Editing a minibinder against a clostridial YhcH/YjgK/YiaL family protein

Target, a YhcH/YjgK/YiaL family protein from Clostridium: MIFGDINNLGDMEKSLPGPILKTINYLKNNDFLNMKAGVYEIEGNDIFAQVIDATTKEKNDAKPEVHKKYIDVQFSVEGKEKIGFARDTGNNKITEDLLDEKDIKFYENAENEIDLIMKPGNFAVLFPNDVHRPACSVGTPESIRKVIVKVNTALL

Starting binder, a helical protein of 92 residues: GLNYEEYMRLKFEALRIPDPKEKFKAFLEIVNRYGGKYPELNFAMRVSMDGGIEEKERAIEELRDLIQRLHESDPIVDLAYYLIQVLEDQMQ

This is the structural model for those sequences.
């Protein structure tokens, strides 16, 4: 997992894999507040962005998840979001396996989960072994705008 | 039905279709093969073909409610946003 700030990258650019760096540059160069929610192509179906309007929810109402085909690059545009994060140890109870249909597998809970506080400009790179519980409220439920860029693992 | 990789390929091929009637036709097939269990998608597709303004407004509300209930990573969210855009364009 990589956690950063688009406005404060520093030397991180030298350490990012090429497809992830391409994604970070996409996030820097677009005005997502003025874009319609929906799907945007970056590099065919190998890299694409989802601009999403959502309402955050209580942590117990969100499920931890992993993806297999795509890396998630989650980017905060407006509002505050808490994303639970844990390394996938193989010990979490699977509640739903939709990898073939939706590239998603859900767990009941994740051990040793820590909270990432997402504010506008923050991003999180979540690899297949990074369990994440998105859309959690920092305080009470609030409206957010976020971008999720999907990066095909085959590019790495 | 479609698996995720097939769905993604067909979706991006459909998004590139320049003619709106042919694009809509391609998306109808995707909805039938991937999103067919979601009554909100099926209603929006039908209303976009033959619905009045009040039905289109209701369909948009149902699609927004569906988006709020779905997990943010659910690929169905993208189909719902597309159909909202179609309905809004038709109401201009």
């Amino acid at each position: 997992m990589i956690f950063g700030d688009i406005n404060n990258l520093g030397d991180m650019e030298k350490s990012l894999p090429g497809p992830i760096l391409k994604t970070i540059n996409y996030l820097k160069n677009n005005d997502f507040l003025n874009m319609k929610a929906g799907v945007y192509e970056i590099e065919g179906n190998d890299i694409f962005a989802q601009v999403i309007d959502a309402t955050t929810k209580e942590k117990n109402d969100a499920k931890p998840e992993v993806h297999k085909k795509y890396i998630d690059v989650q980017f905060s545009v407006e509002g505050k979001e808490k994303i639970g994060f844990a390394r996938d140890t193989g010990n979490n109870k699977i509640t739903e396996d939709l990898l073939d249909e939706k590239d998603i597998k859900f767990y009941e809970n994740a051990e040793n989960e820590i909270d990432l506080i997402m504010k506008p400009g923050n991003f999180a790179v979540l690899f297949p072994n990074d369990v994440h519980r998105p859309a959690c409220s920092v305080g009470t439920p609030e409206s957010i705008r976020k971008v999720i860029v999907k990066v095909n693992t085959a590019l790495l | 039905g479609l698996n995720y990789e097939e769905y993604m390929r067909l979706k991006f091929e459909a998004l590139r279709i320049p003619d709106p009637k042919e694009k809509f036709k391609a998306f109808l097939e995707i909805v039938n093969r991937y999103g067919g269990k979601y009554p909100e998608l099926n209603f929006a597709m039908r209303v976009s073909m033959d619905g009045g303004i009040e039905e289109k407004e209701r369909a948009i509300e149902e699609l927004r409610d569906l988006i709020q209930r779905l997990h943010e990573s659910d690929p169905i969210v993208d189909l719902a946003y597309y159909l909202i855009q179609v309905l809004e364009d038709q109401m201009q």

The site is built mostly from strands and loops. On one side, the target's Val39 and Phe48 offer nonpolar surface near Glu41, and the binder's first helix lies across them. Its fifth helix runs past the target's Gln50 toward Lys36. The binder's amino-terminal end sits by the target's Glu101 and Lys102, while its loop around residues 71 to 74 reaches the target's Glu65, Phe106 and Lys146.

Nothing here is measured: every structure and outcome is a computational prediction. Each mutant is made from, and compared with, the best design so far, called the incumbent.

1. Taken as a set, Leu2→Phe + Leu15→Gln + Ser48→Ala + Gln85→Asn appears to favor binding in the prediction. Neither leucine has a steady partner, whereas Phe2 lies against the target's Glu101 and Gln15 hydrogen-bonds to the backbone of the target's Val39. Position 48 stays clear of the interface. The shorter Asn85 still rests on the target's Lys36 but gives up glutamine's hydrogen bond to it, and the binder's Tyr4, Tyr34 and Tyr38 also lose hydrogen bonds. The new contacts may outweigh these losses, though no single edit can take the credit. All four are carried forward in the new incumbent.

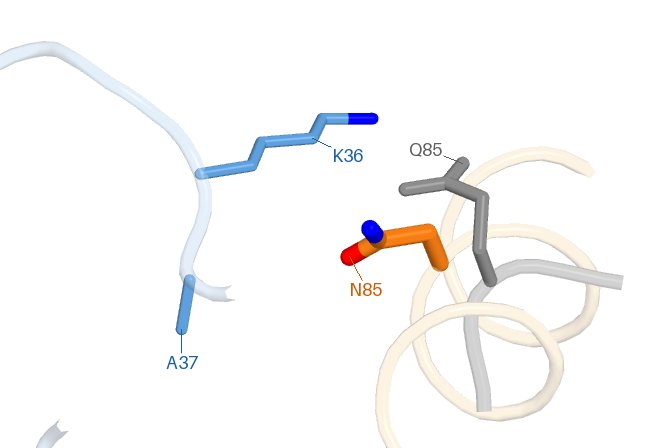
Gln85→Asn beside the target's Lys36 and Ala37, with the old side chain gray, the new one orange and target residues blue. Here and below, any dashes link polar atoms that lie close in one sampled model; the text counts only contacts that most of the models share.

2. Set against the incumbent, Leu28→Glu is predicted to roughly match it. Neither side chain, on the binder's second helix, makes steady contact with the target, so the added charge has no evident partner there. The binder's Tyr81 loses its hydrogen bond to the backbone of the target's Asp53, at no apparent cost. The incumbent stays.

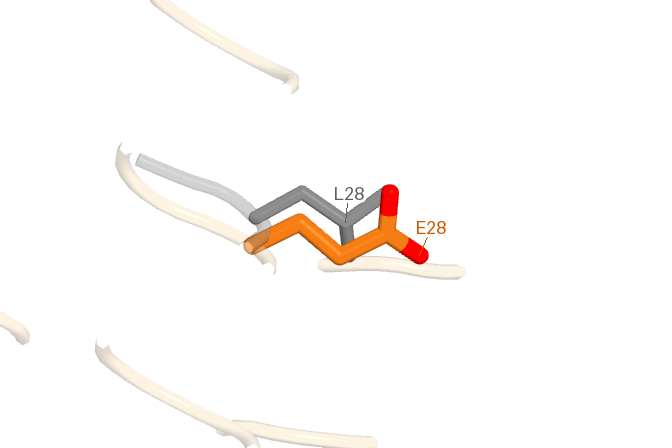
Leu28→Glu, with no target residue near enough to draw.

3. In the Glu5→Phe + Lys11→Ser + Ser73→Leu + Asp74→Gln mutant, predicted recognition of the target is far poorer than the incumbent's. Phe5 packs against the target's Lys69, Tyr70 and Asp103 but forfeits the salt bridge to Lys69. Gln74 likewise reduces a salt bridge with the target's Lys102 to a hydrogen bond. Ser11 no longer reaches the target's Val39, and Leu73 exchanges a backbone hydrogen bond to the target's Gln50 for packing on Lys150. Removing acids that pair with target lysines is a plausible cause, although the edits cannot be separated. None is kept.

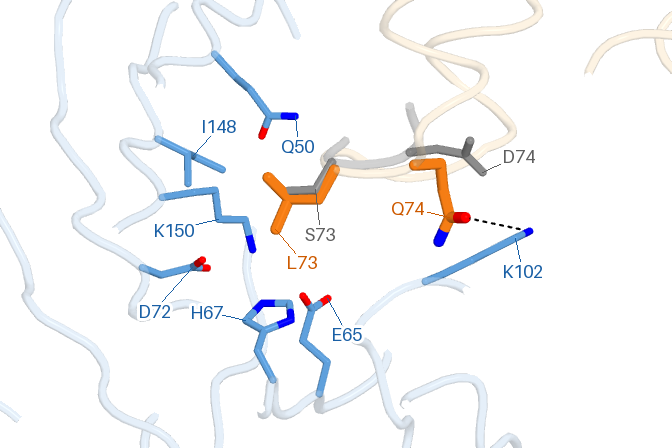
Ser73→Leu + Asp74→Gln, with target residues including Gln50, Glu65, Lys102 and Lys150.

4. Taken together, Tyr4→Phe + His71→Tyr + Glu72→Gly + Asp78→Glu appears about binding-neutral in the model. Phe4 keeps an aromatic ring on the target's Tyr70 and also meets Lys69 and Glu101 through Asp103. Tyr71 abandons histidine's hydrogen bond to the target's Glu65 and settles on Ile52, Ala54 and Ile148. Gly72 loses the salt bridge to the target's Lys146, but also removes a negative charge near the target's Glu81. Glu78 stays on the target's Val39, with its hydrogen bond moving from that backbone to Gln50. Gains and losses may cancel, and the incumbent stands.

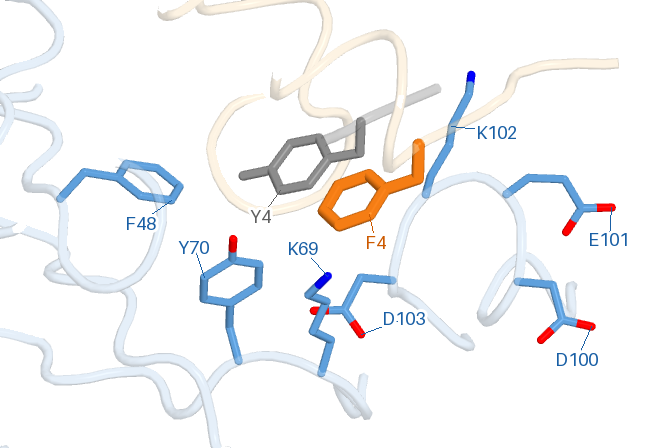
Tyr4→Phe among target residues including Lys69, Tyr70, Glu101, Lys102 and Asp103.

5. Against the incumbent, Tyr38→Phe + Asp78→Lys + Tyr81→Phe + Asp89→Ile is predicted to underperform by a wide margin. Position 38 loses only a glancing touch on the target's Lys102. Lys78 lies on the target's Val39 and Phe48 without aspartate's hydrogen bond, Phe81 lacks the hydroxyl to bond with the target's Asp53 backbone, and Ile89 drops a salt bridge to the target's Lys36. The binder's Phe12 also comes away from the target's Val39, Glu41 and Phe48. Lys78 may intrude on that patch, but this remains a guess with so much changed. The set is discarded.

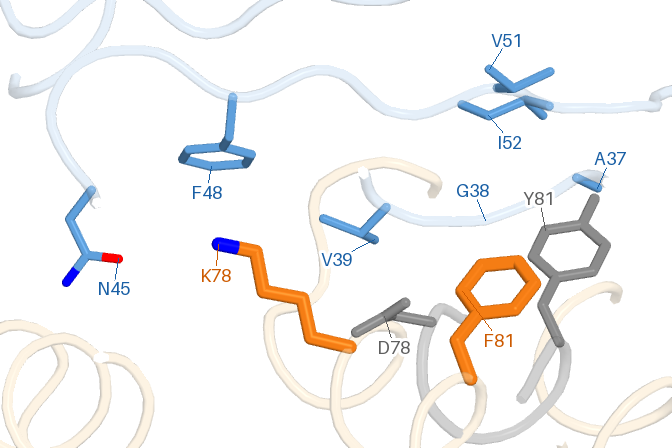
Tyr81→Phe + Asp78→Lys, with target residues including Ala37, Gly38, Val39 and Phe48.

6. In the Glu54→Gly mutant, modelled recognition is about equal to the incumbent's. This position on the binder's fourth helix has no steady target contact before or after. Glycine generally destabilizes helices, but no penalty shows in this comparison. The edit is not retained.

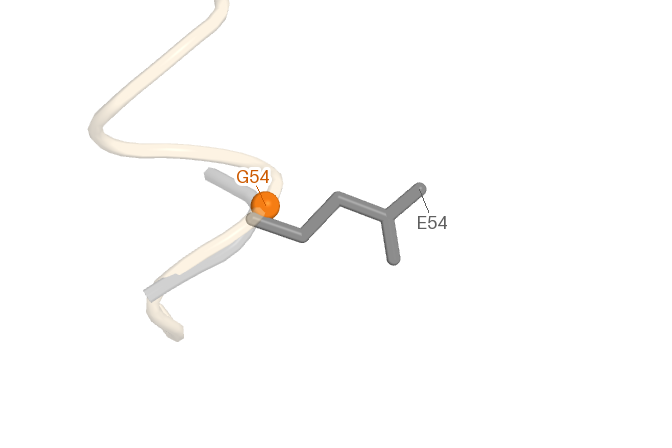
Glu54→Gly, with no target residue within drawing range.

7. Taken on its own, Lys11→Met appears to favor predicted binding. Lysine packs on the target's Val39 from the first helix, while methionine only grazes it, so direct packing does not explain the gain. An uncharged chain may sit more comfortably beside this nonpolar residue, and the binder's Asp78 picks up a hydrogen bond to the target's Gln50. Met11 joins the incumbent.

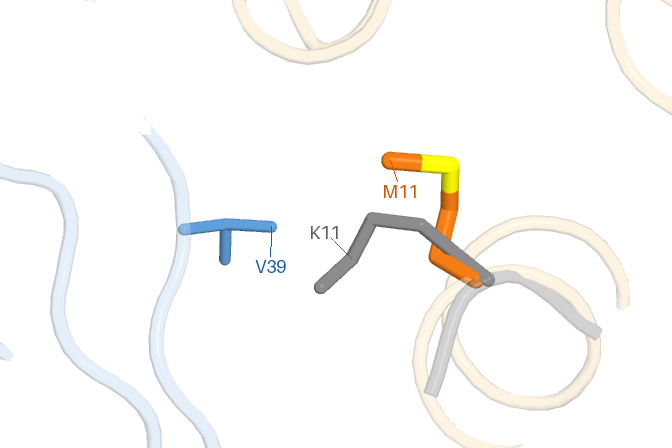
Lys11→Met next to the target's Val39.

8. Compared with the incumbent, Glu72→Lys is expected to underperform. Glutamate forms a salt bridge with the target's Lys146 and packs on Pro134 and Ile148, though it sits near the like-charged Glu81. Lysine finds no pairing with that acid and lies on the target's Ile52 and Ala54 instead. Next door, the binder's His71 loses its hold on the target's Glu65 and Ile104. Since glycine at 72 is tolerated within mutant 4, the trouble may be a long, positive side chain disturbing the loop, more than the missing salt bridge alone. Glu72 stays.

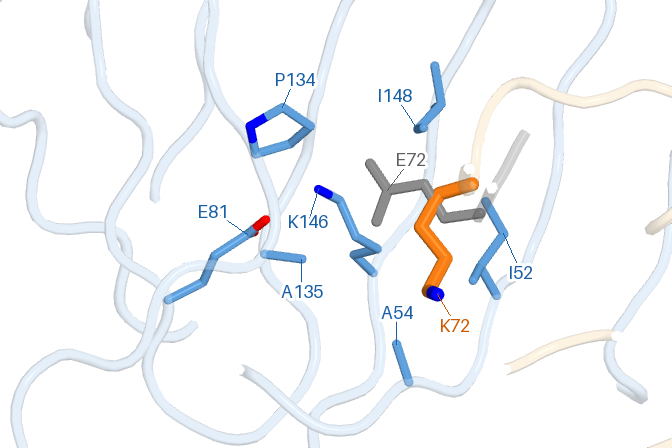
Glu72→Lys, with target residues including Ile52, Ala54, Glu81 and Lys146.

9. In the Gln15→Tyr mutant, computed recognition is on a par with the incumbent's. Glutamine hydrogen-bonds to the backbone of the target's Val39, while tyrosine packs against the same residue. These look like comparable ways to engage the edge of the patch. Gln15 remains.

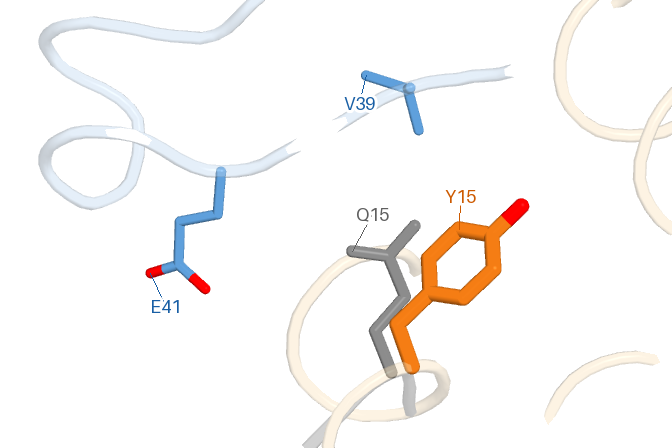
Gln15→Tyr near the target's Val39 and Glu41.

10. By itself, Phe2→Tyr appears to disfavor binding in the prediction. Both rings lie against the target's Glu101 and Lys102, whose side chains have nonpolar stems beneath their charged tips. The added hydroxyl gains no hydrogen bond to the target, and farther away the binder's Ser73 loses its backbone bond to the target's Gln50. The nearly unchanged local contacts leave the decline largely unexplained. Phe2 is kept.

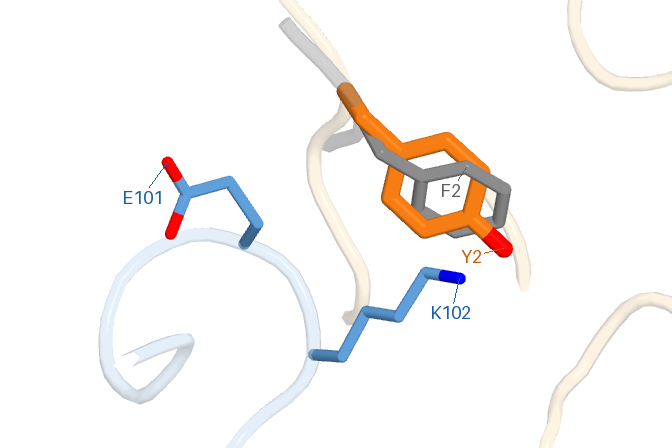
Phe2→Tyr beside the target's Glu101 and Lys102.

11. Set beside the incumbent, Phe2→Met is predicted to fall short. Methionine makes no steady contact where the ring rests on the target's Glu101 and Lys102, and new hydrogen bonds from the binder's Tyr4 and Tyr34 do not appear to compensate. The starting leucine also fails to settle here, suggesting that a flat ring suits this surface better than a flexible chain, though tyrosine shows that not every ring does equally well. The incumbent is unchanged.

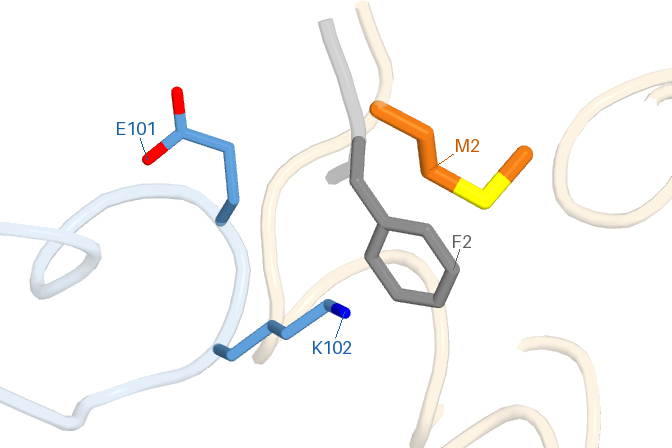
Phe2→Met with the target's Glu101 and Lys102.

12. In the Arg16→Glu mutant, predicted recognition is poorer than the incumbent's. Arginine, on the first helix, forms a salt bridge with the target's Glu41, and glutamate puts a like charge there instead. The binder's Tyr4 also loses its packing on the target's Lys102 and Asp103. Turning attraction into repulsion is the likeliest explanation, and Arg16 is retained.

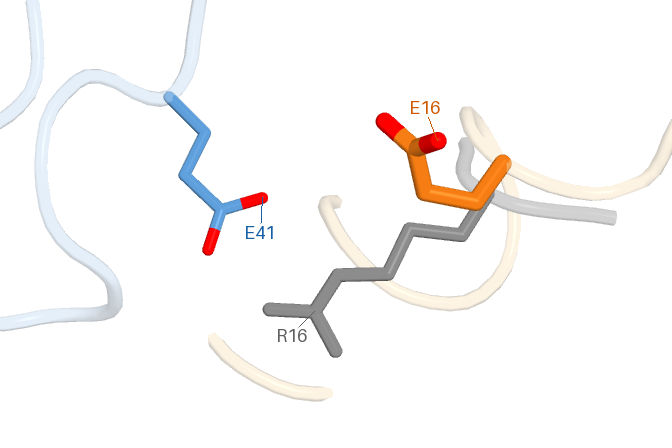
Arg16→Glu opposite the target's Glu41.

13. Taken alone, Asp78→Leu appears to favor modelled binding. Aspartate, on the fifth helix, touches the target's Val39 and hydrogen-bonds to Gln50, while leucine packs on both. The binder's Asn85 gains a hydrogen bond to the target's Ala37 backbone, although His71 and Ser73 lose some contacts. Shielding a charge from water is costly, and aspartate's hydrogen bond may not repay that cost. This fits the earlier sets, in which neither glutamate nor lysine here accompanies a gain. Leu78 enters the incumbent.

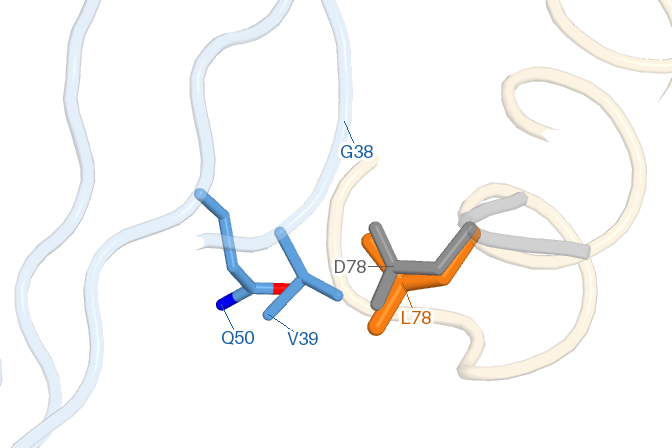
Asp78→Leu against the target's Gly38, Val39 and Gln50.

14. Relative to the incumbent, Tyr4→Val + His71→Phe + Ser73→Lys + Asn85→Asp is predicted to underperform badly. Val4 keeps its backbone hydrogen bond with the target's Glu101 but no longer packs on Tyr70 or Asp103. Phe71 leaves the target's Glu65 for Ile52, Ala54 and Ala135, and Lys73 brings a positive charge near the target's Lys57. Asp85 only brushes the target's Lys36 and loses the bond to Ala37, while the binder's Asp89 loses its salt bridge to that lysine. The damage is too widespread to assign to one edit, and all are dropped.

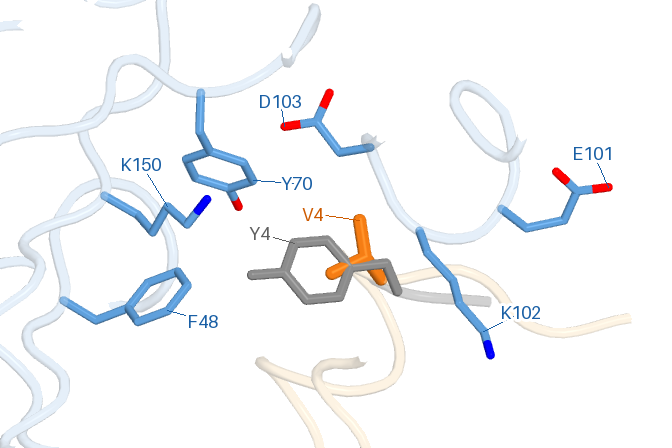
Tyr4→Val, with target residues including Tyr70, Glu101, Lys102 and Asp103.

15. In the Phe12→Glu mutant, computed recognition is far poorer than the incumbent's. From the first helix, phenylalanine covers the target's Val39, Glu41, Gly44 and Phe48, whereas glutamate packs only on Asn45. The whole binder shifts, and its Gln15 loses the hydrogen bond to the target's Val39. The ring probably anchors the helix, a job ill suited to an acid facing nonpolar surface and another acid. Phe12 stays.

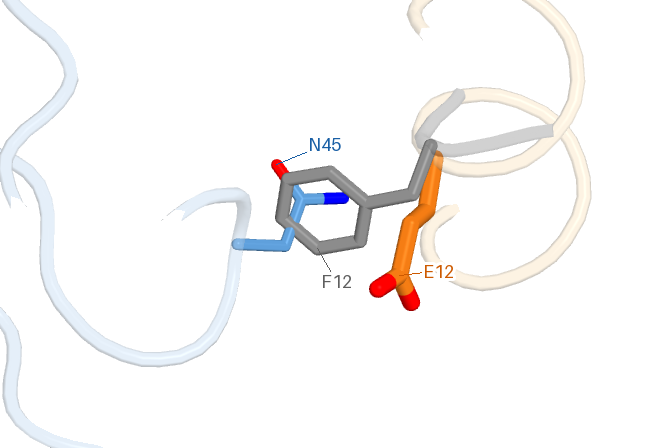
Phe12→Glu by the target's Asn45, with the old binder laid onto the new pose.

16. On its own, Ser73→Thr appears binding-neutral in the prediction. Both small loop residues only skim the target around Glu65 and Ile104, so the extra methyl group seems to add little. The binder's Gln68 gains a hydrogen bond to the target's Thr55 without evident benefit. Ser73 remains.

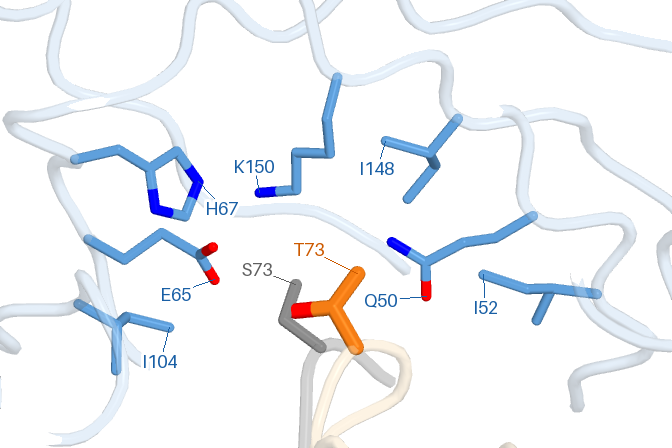
Ser73→Thr among target residues including Gln50, Ile52, Glu65 and Ile104.

The best design overall is mutant 13, carrying Leu2→Phe + Lys11→Met + Leu15→Gln + Ser48→Ala + Asp78→Leu + Gln85→Asn. It is predicted to bind far better than the starting design, and its modelled interface is confident.

Final binder: GFNYEEYMRLMFEAQRIPDPKEKFKAFLEIVNRYGGKYPELNFAMRVAMDGGIEEKERAIEELRDLIQRLHESDPIVLLAYYLINVLEDQMQ

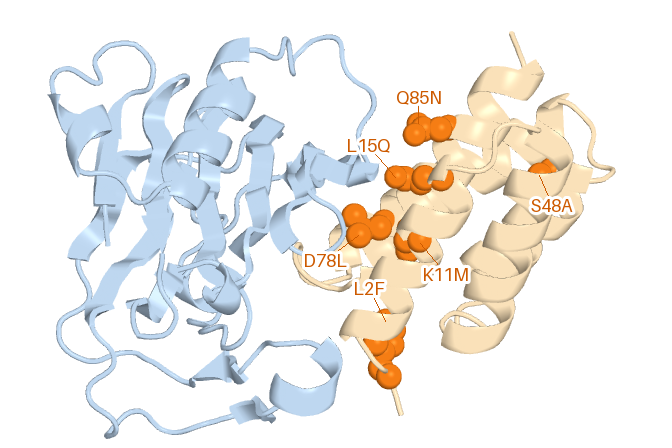
The final complex, with the target pale blue, the binder pale orange and side chains that differ from the start as orange spheres.

The predictions favor a binder that covers the target's Val39 and Phe48 patch with nonpolar side chains. Phe12 looks central, Met8 accompanies it, and leucine and methionine do better than the starting charged residues at 78 and 11. At the patch's edge, binder position 15 accepts glutamine or tyrosine. Against the target's Glu101 and Lys102, phenylalanine at position 2 is preferred to tyrosine or methionine.

Around these contacts, the predictions favor complementary charges, most clearly Arg16 facing the target's Glu41. The binder's Glu5, Glu72, Asp74 and Asp89 pair with the target's Lys69, Lys146, Lys102 and Lys36, respectively, although their separate worth is less certain. The same caution applies to the ring at position 4, the hydrogen bonds of His71, Tyr81 and Asn85, and a small residue at 73, since larger departures there come only in combinations.

The models argue against an acid at binder position 12 or 16 and a lysine at 72, and the edits at 28 and 54, away from the interface, offer no predicted gain.